Interviewer: The target is a bacterial ATP-dependent zinc protease, possibly a single domain of it.

Target sequence: MKRRRKPDLSLPVIGWREWVGLPLLSVDAIKVKVDSGARTSSLHAFHVERFRKEGGDFVRFQVHPLQRRSDVTIECVAPLLDYREIRSSNGAVTQRAVISTQLALLDELIDIELSLTRRDQMGFRMLLGREAIRSRFLVDSGLSYCDSSRRPAKRPRKGKSSGPEQT

Starting binder: NKEVRRLARKLARNLKSARRYFRRVFKKHGAKAFFSLLSDKGDDFSIFLRQFFRSFEFIRKFAKKLAKAIKKAAKNQ

A model of the two together, with the target as the first chain:
């Protein structure tokens, strides 16, 4: 029997951007952009520090999951899976720590790899690579935030936000 | 019952994902190194324990949903 590559239309649909959870990093909600051009997902992390314990390698780092609220800082510890060298477009070579963790999206809990980067990636704290998506989700580039249960509550701003008073 | 089957399949997938995560970590670092963070009394212990609790609660919430759906299905037979 010849194997045919057809889309599995029974897979749940996500948009080009979503709110996701990273429960093994204590991140309840972080905004992610789908980046099918990247194999491995990436996360903007601060103060990345490697340490060893009982012969194992770990990293501690900080995540700022809300882009407009720098006062929200989450301290993270994760087992280090690997280090990878990444060349930027200007030829600079940087090393990135890669961790194994869990992604929560549409009530699915998915084992993923995350590279830790020191730079924002086009205004997103996290990019979701194709290894996290393939065989798990269909992507509709015209949709956003299909997992509505994960949106962080907006903090009211004086004179700026009035949901019922706006259309 | 369709809702019971749906939730059961999701719970099974979520447990399989958790199993794959721990298998990968234990293969890479050994179980001793991983559990040493759980026995540490410092800041890394507090962070790691909180992270574990959140992942565990995610799975527990699905188990509660399934239990409620089974109970409802039994009443409505």
């Amino acid at each position: 029997m010849k194997r045919r590559r057809k889309p599995d239309l029974s897979l749940p649909v996500i948009g080009w951007r979503e709110w996701v959870g990273l429960p093994l990093l204590s991140v309840d909600a972080i905004k992610v952009k789908v980046d099918s051009g990247a194999r491995t997902s990436s996360l903007h992390a601060f103060h990345v520090e490697r340490f060893r314990k009982e012969g194992g390698d770990f990293v501690r780092f900080q995540v700022h999951p809300l882009q407009r609220r720098s006062d929200v800082t989450i301290e993270c510890v994760a087992p280090l899976l690997d280090y990878r060298e990444i060349r930027s477009s200007n030829g600079a070579v940087t090393q990135r720590a890669v961790i194994s963790t869990q992604l929560a999206l549409l009530d699915e809990l998915i084992d993923i790899e995350l590279s830790l980067t020191r730079r924002d990636q086009m205004g997103f704290r996290m990019l979701l690579g194709r290894e996290a998506i393939r065989s798990r989700f269909l992507v509709d580039s015209g949709l956003s935030y299909c997992d509505s249960s994960r949106r962080p509550a907006k903090r009211p701003r004086k004179g700026k936000s009035s949901g019922p008073e706006q259309t | 019952n369709k809702e019971v089957r749906r939730l059961a399949r999701k719970l099974a997938r979520n447990l399989k994902s958790a199993r794959r995560y721990f298998r990968r970590v234990f293969k890479k670092h050994g179980a001793k190194a991983f559990f040493s963070l759980l026995s540490d009394k410092g800041d890394d212990f507090s962070i790691f324990l909180r992270q574990f609790f959140r992942s565990f609660e995610f799975i527990r919430k699905f188990a509660k949903k399934l239990a409620k759906a089974i109970k409802k299905a039994a009443k409505n037979q």

Designer: All structures and binding outcomes here are predictions from modeled complexes, not measurements.

Interviewer: What is the net effect of Asn14Val in the binder?

Designer: A predicted loss in binding. Asn14, in helix 1, hydrogen-bonds to the backbone of the target's Asp107 and Leu109. Valine still touches Leu109 but has no polar group for those bonds, which probably explains the loss.

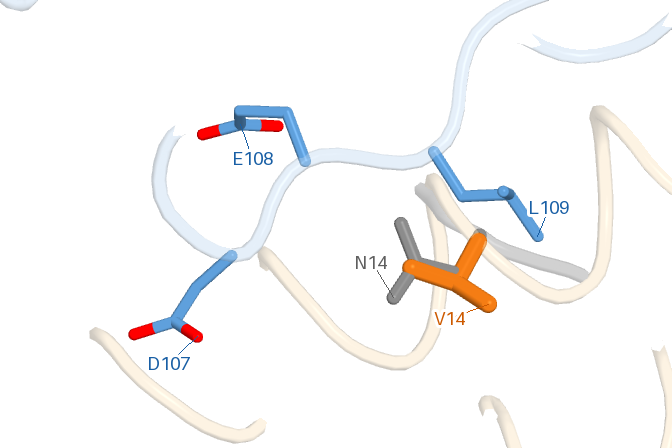
Asn14Val beside target Asp107, Glu108 and Leu109, with the old side chain gray, the new one orange and target residues blue. The close-ups each come from a single predicted structure, whose polar contacts are dashed; the description keeps to bonds found in a majority of the models.

Interviewer: Which way does affinity move with Phe62Val?

Designer: Upward in the prediction, making this the best design so far. Both side chains, in helix 3, rest against target Asp107, and binder Lys65 now reaches it too. A smaller group may fit better beside that charged loop residue.

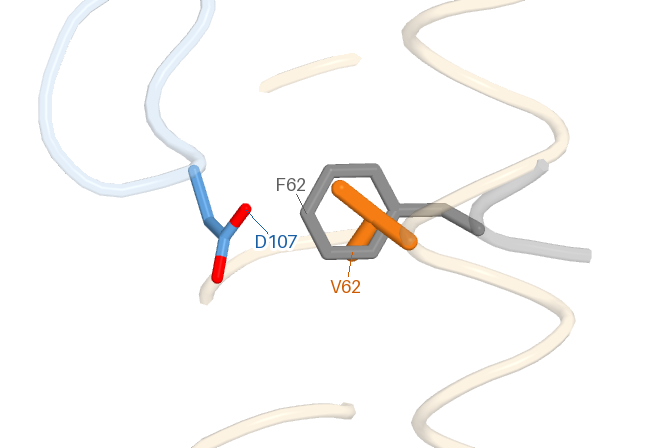
Phe62Val with target Asp107.

Interviewer: Is His29Asn likely to harm binding?

Designer: No, it is predicted to be neutral, and His29 stays. In helix 1, asparagine keeps the hydrogen bond to target Asp57's backbone but loses the one to Leu80 and the packing against Gly56 and Asp57. Those seem dispensable.

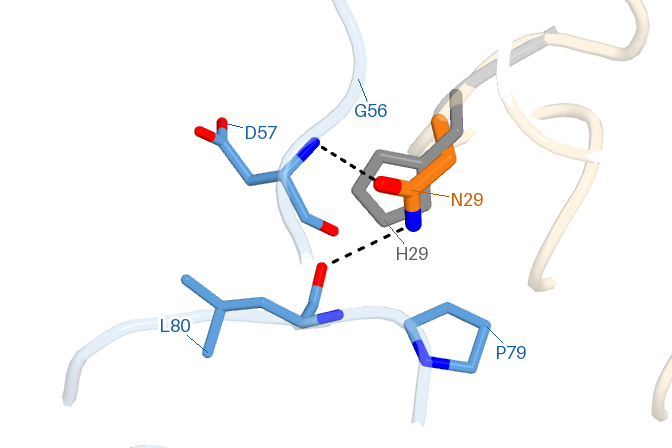
His29Asn near target Gly56, Asp57 and Leu80.

Interviewer: What do Arg24Leu, Phe52Ala and Phe58Tyr do together?

Designer: They cause a large predicted loss. Leucine in helix 1 gives up Arg24's salt bridges to target Asp111 and Glu113 and its hydrogen bond to Ser100. In helix 3, Ala52 loses touch with target Leu24, while Tyr58 adds hydrogen bonds to Arg150 and the Asp107 backbone. The lost charge pairing is a plausible cause, but no mutation is isolated.

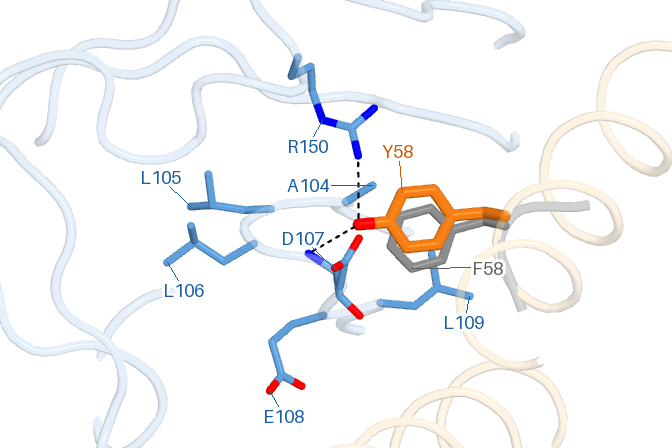
Phe58Tyr among target Ala104, Asp107, Leu109 and Arg150.

Interviewer: Where does Ala33Leu take affinity?

Designer: Downward, the model predicts. Ala33, in helix 2, nestles against target Glu54 and Phe58. Leucine keeps only Phe58, and binder Leu37 loses target Phe51, suggesting that the extra bulk disturbs a close fit.

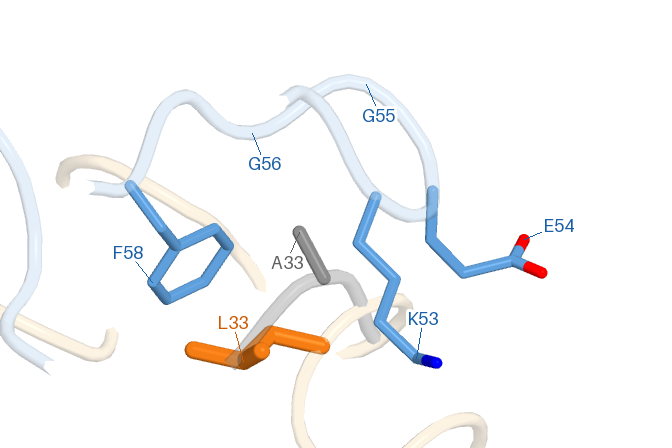
Ala33Leu beside target Glu54 and Phe58.

Interviewer: Would Asn14Arg hurt?

Designer: Yes, the predicted harm is large. Like valine, arginine touches target Leu109 but forfeits the backbone hydrogen bonds. Binder Lys10 gains a salt bridge to Asp107, yet matching the backbone with a short amide appears to matter more here than adding positive charge.

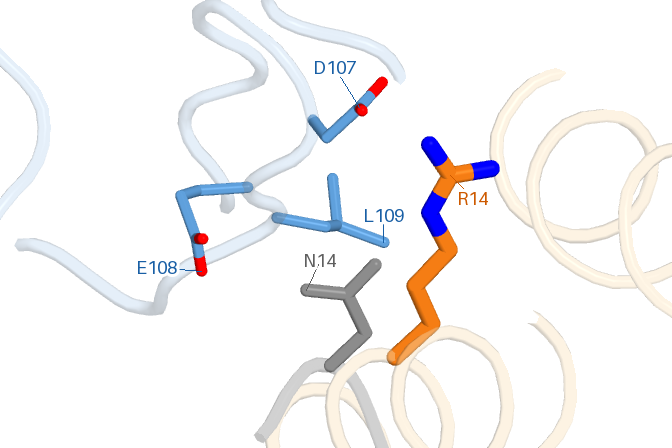
Asn14Arg with target Asp107, Glu108 and Leu109.

Interviewer: What is the net result of Phe52Ile?

Designer: A predicted gain, so it joins Val62 in the best design so far. This helix 3 position goes from leaning on target Leu24 to only grazing it. The contacts don't explain the improvement.

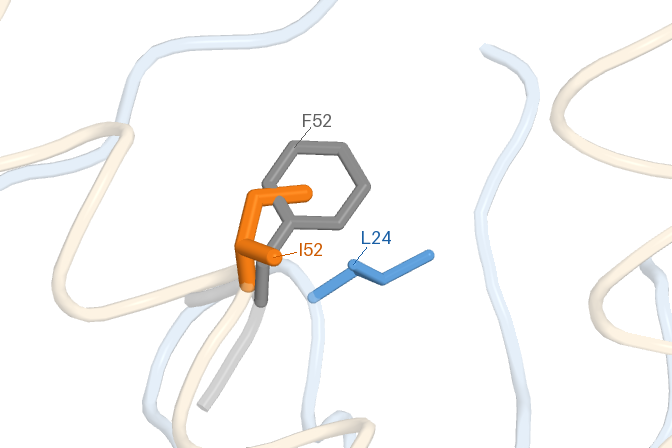
Phe52Ile near target Leu24.

Interviewer: Does affinity rise or fall with Lys10His?

Designer: It is expected to fall. In helix 1, histidine trades lysine's hydrogen bond with the target's Leu106 backbone for one with Glu108. Binder Arg6 gains a salt bridge to Asp107, but Val62 and Lys65 lose contact with that residue, so the ring may unsettle its neighbors.

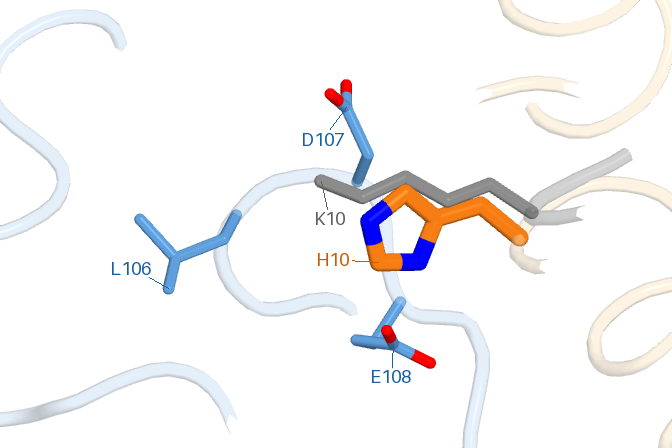
Lys10His beside target Leu106, Asp107 and Glu108.

Interviewer: Is Ala33His likely to be harmful?

Designer: Yes, according to the prediction. Histidine adds hydrogen bonds to the backbone of target Glu54 and Gly56, but leaves Phe58, and binder Lys32 loses its salt bridge to Glu54. With leucine also faring worse, this spot seems to suit a small side chain.

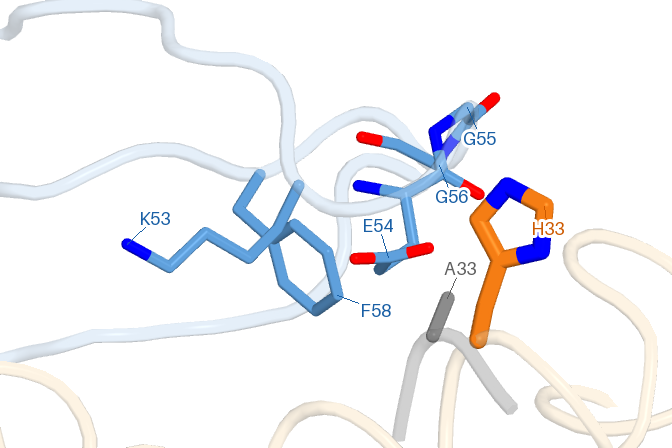
Ala33His near target Glu54, Gly55, Gly56 and Phe58.

Interviewer: What does Lys28Arg do overall?

Designer: It has no net predicted effect, and Lys28 stays. Either side chain can donate a hydrogen bond from helix 1 to target Leu81's backbone, though arginine loses the packing against that residue.

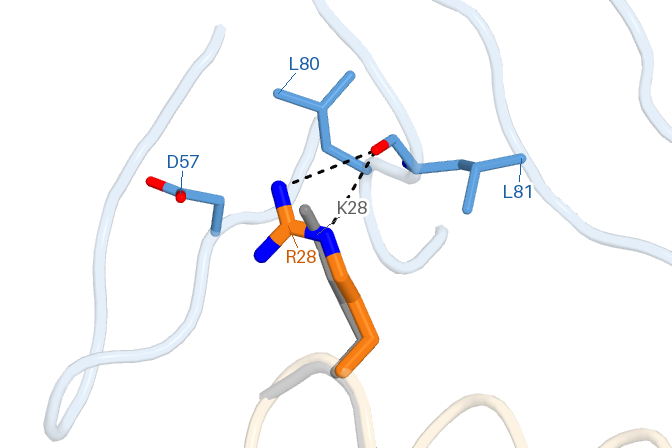
Lys28Arg with target Leu80 and Leu81.

Interviewer: Which direction does Ile47Ala send affinity?

Designer: Down, in the model. Ile47, in helix 3, lies across the target strand at Glu75, Cys76 and Val77. Alanine only brushes Glu75, so it is probably too short to cover that surface.

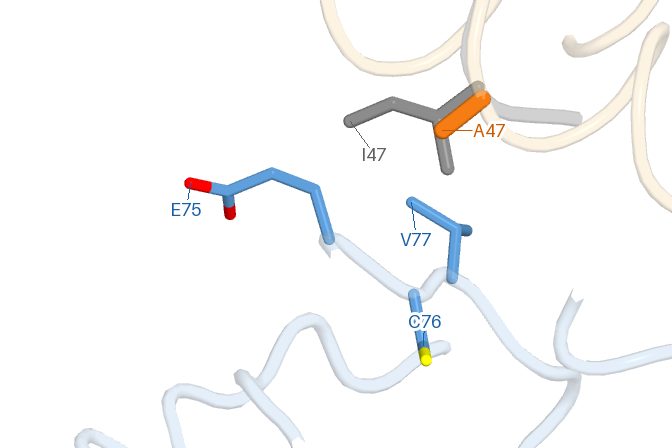
Ile47Ala over target Glu75, Cys76 and Val77.

Interviewer: Would combining Lys10Ala, Phe45Tyr and Ser55Met harm binding?

Designer: No, it is predicted to help, and all three enter the best design so far. In helix 3, Met55 replaces serine's hydrogen bond to target Gln102 with packing and still meets Leu24, while position 45 has no lasting target contact either way. Ala10 gives up the bond to Leu106, and binder Arg6 pairs with Asp107. Methionine may fill the space better, but the credit belongs to the set.

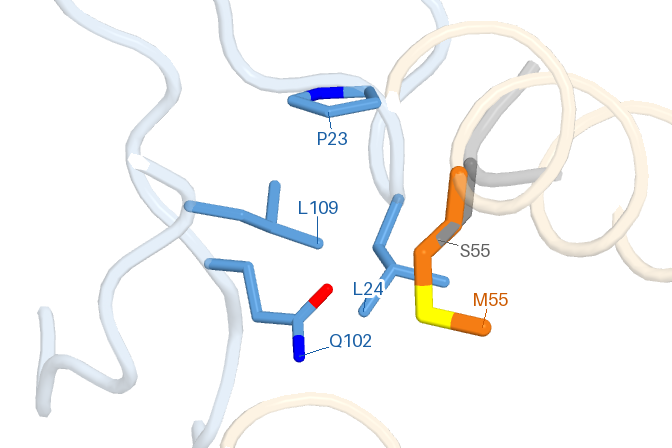
Ser55Met beside target Leu24 and Gln102.

Interviewer: What is the net effect of Gln51Gly?

Designer: None is predicted, and Gln51 stays. Glycine removes hydrogen bonds from helix 3 to the backbone of target Leu24 and Val77. New contacts may compensate: binder Phe48 meets Pro79, and binder Arg54 hydrogen-bonds to Ser26.

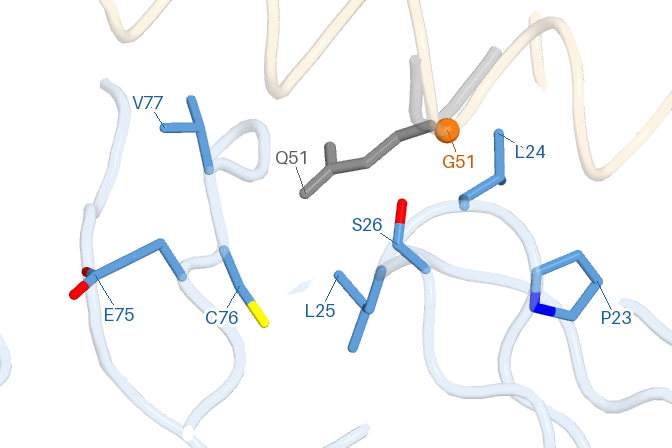
Gln51Gly among target Leu24, Leu25, Ser26 and Val77.

Interviewer: How does affinity shift with Leu37Phe?

Designer: The computed shift is downward. Leu37, in helix 2, fits against target Phe51, Lys53 and Phe58. The ring exchanges Phe58 for Val77, and binder Asp44 loses Phe51. Shape seems to count here, since both side chains are hydrophobic.

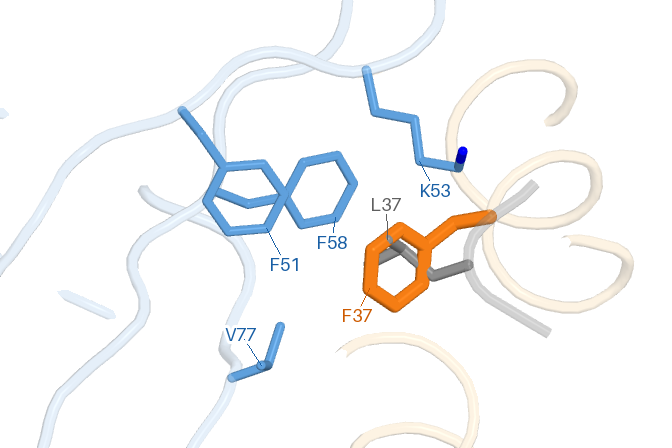
Leu37Phe among target Phe51, Lys53, Phe58 and Val77.

Interviewer: Is Arg20Met likely to do damage?

Designer: No, it looks neutral in the prediction, so Arg20 remains. From helix 1, arginine forms a salt bridge with target Asp111 but sits near the positive Arg136. Methionine removes both attraction and repulsion, which may cancel out.

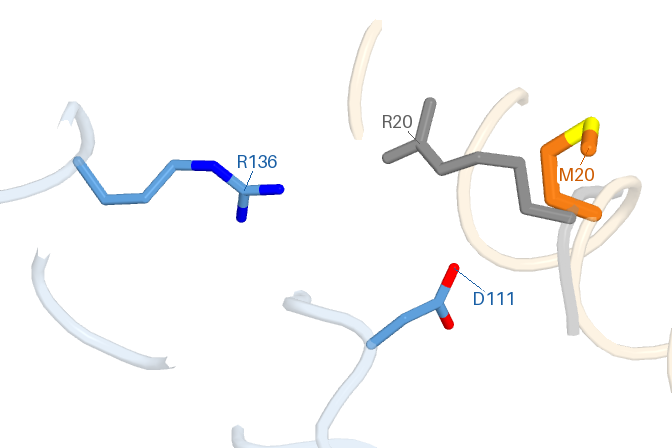
Arg20Met near target Asp111 and Arg136.

Interviewer: What comes of Asn14Ser, His29Asn and Val62Leu together?

Designer: A net loss in predicted binding. Ser14 lacks the hydrogen bonds to the target's Asp107 and Leu109 backbone. Asn29 keeps its backbone bonds to Asp57 and Leu80, and Leu62 still touches Asp107. Earlier variants make position 14 the likeliest cause, though this one cannot prove it.

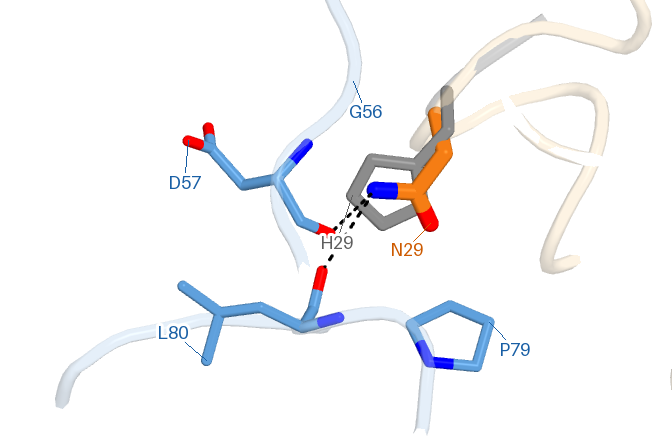
His29Asn with target Gly56, Asp57 and Leu80.

Interviewer: Which way does affinity go with Ser17Trp, Ile52Met and Val62His?

Designer: Sharply downward, the model says. Ser17, in helix 1, hydrogen-bonds to target Gln102, Asp111 and the backbone of Leu109 and Asp111. Tryptophan replaces that network with packing, and binder Arg20 loses its salt bridge to Asp111. Met52 and His62 keep similar contacts, so I suspect the tryptophan, though it isn't tested alone.

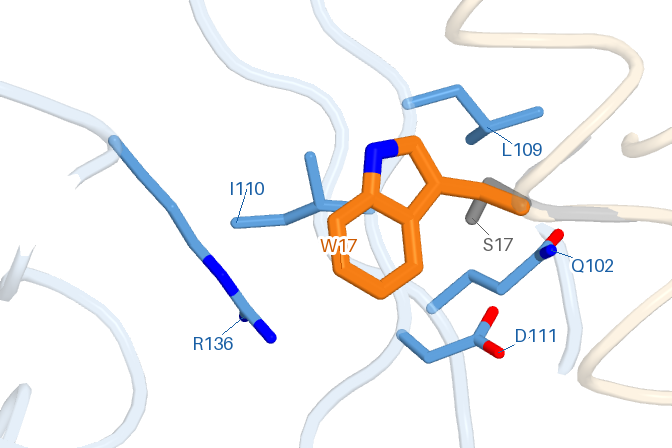
Ser17Trp among target Gln102, Leu109, Ile110, Asp111 and Arg136.

Interviewer: Are Ala10Leu, Arg13Trp and Arg50Lys likely to hurt as a group?

Designer: No, they are predicted to be neutral, and none is kept. In helix 1, Trp13 trades a salt bridge with target Glu108 for packing against Glu108 and Arg136 and a hydrogen bond to Leu109's backbone. Leu10 also meets Glu108, while position 50 in helix 3 still just skims Ser26. Binder Arg6 loses its salt bridge and Ser17 some hydrogen bonds, perhaps offsetting the gains.

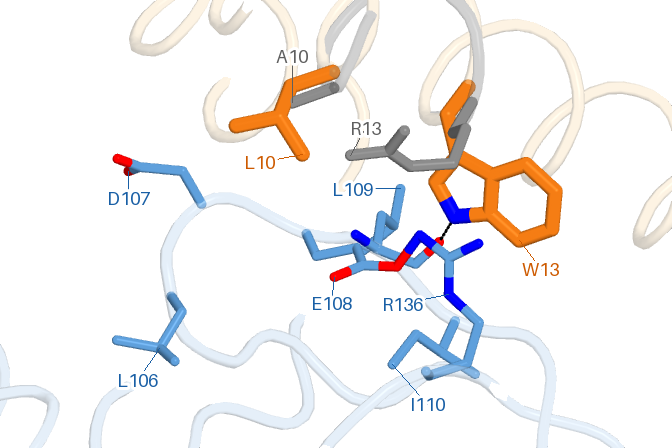
Arg13Trp and Ala10Leu near target Glu108, Leu109 and Arg136.

Interviewer: Which design comes out best overall?

Designer: The one carrying Lys10Ala, Phe45Tyr, Phe52Ile, Ser55Met and Phe62Val. It is predicted to bind far better than the start, with a confidently modeled interface.

Final binder: NKEVRRLARALARNLKSARRYFRRVFKKHGAKAFFSLLSDKGDDYSIFLRQIFRMFEFIRKVAKKLAKAIKKAAKNQ

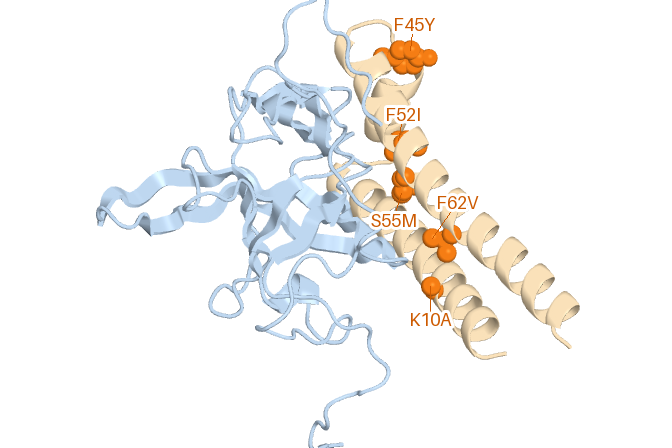
The final complex, with the target pale blue, the binder pale orange and side chains that differ from the start as orange spheres.

Interviewer: What does this target want from a binder?

Designer: The predictions favor compact polar side chains along the target's stretch from Asp107 to Asp111: asparagine at binder position 14 and, less certainly, serine at 17. Positive residues complement the nearby acids, with Arg24 pairing with Glu113 and Arg6 and Lys65 with Asp107, though the charge at 20 seems optional.

Elsewhere they favor closely sized nonpolar groups on the binder: alanine at 33 and leucine at 37 against target Phe58, and isoleucine at 47 over Val77. Valine at 62 and isoleucine at 52 each do better than phenylalanine, and methionine at 55 has support only within a combination. Positions 28, 29 and 51 tolerate the changes tried.

The predictions argue against replacing Asn14, enlarging 33 or 37, trimming 47 to alanine or putting histidine at 10. With less certainty, they also discourage bulk at 17 and removing the charge at 24.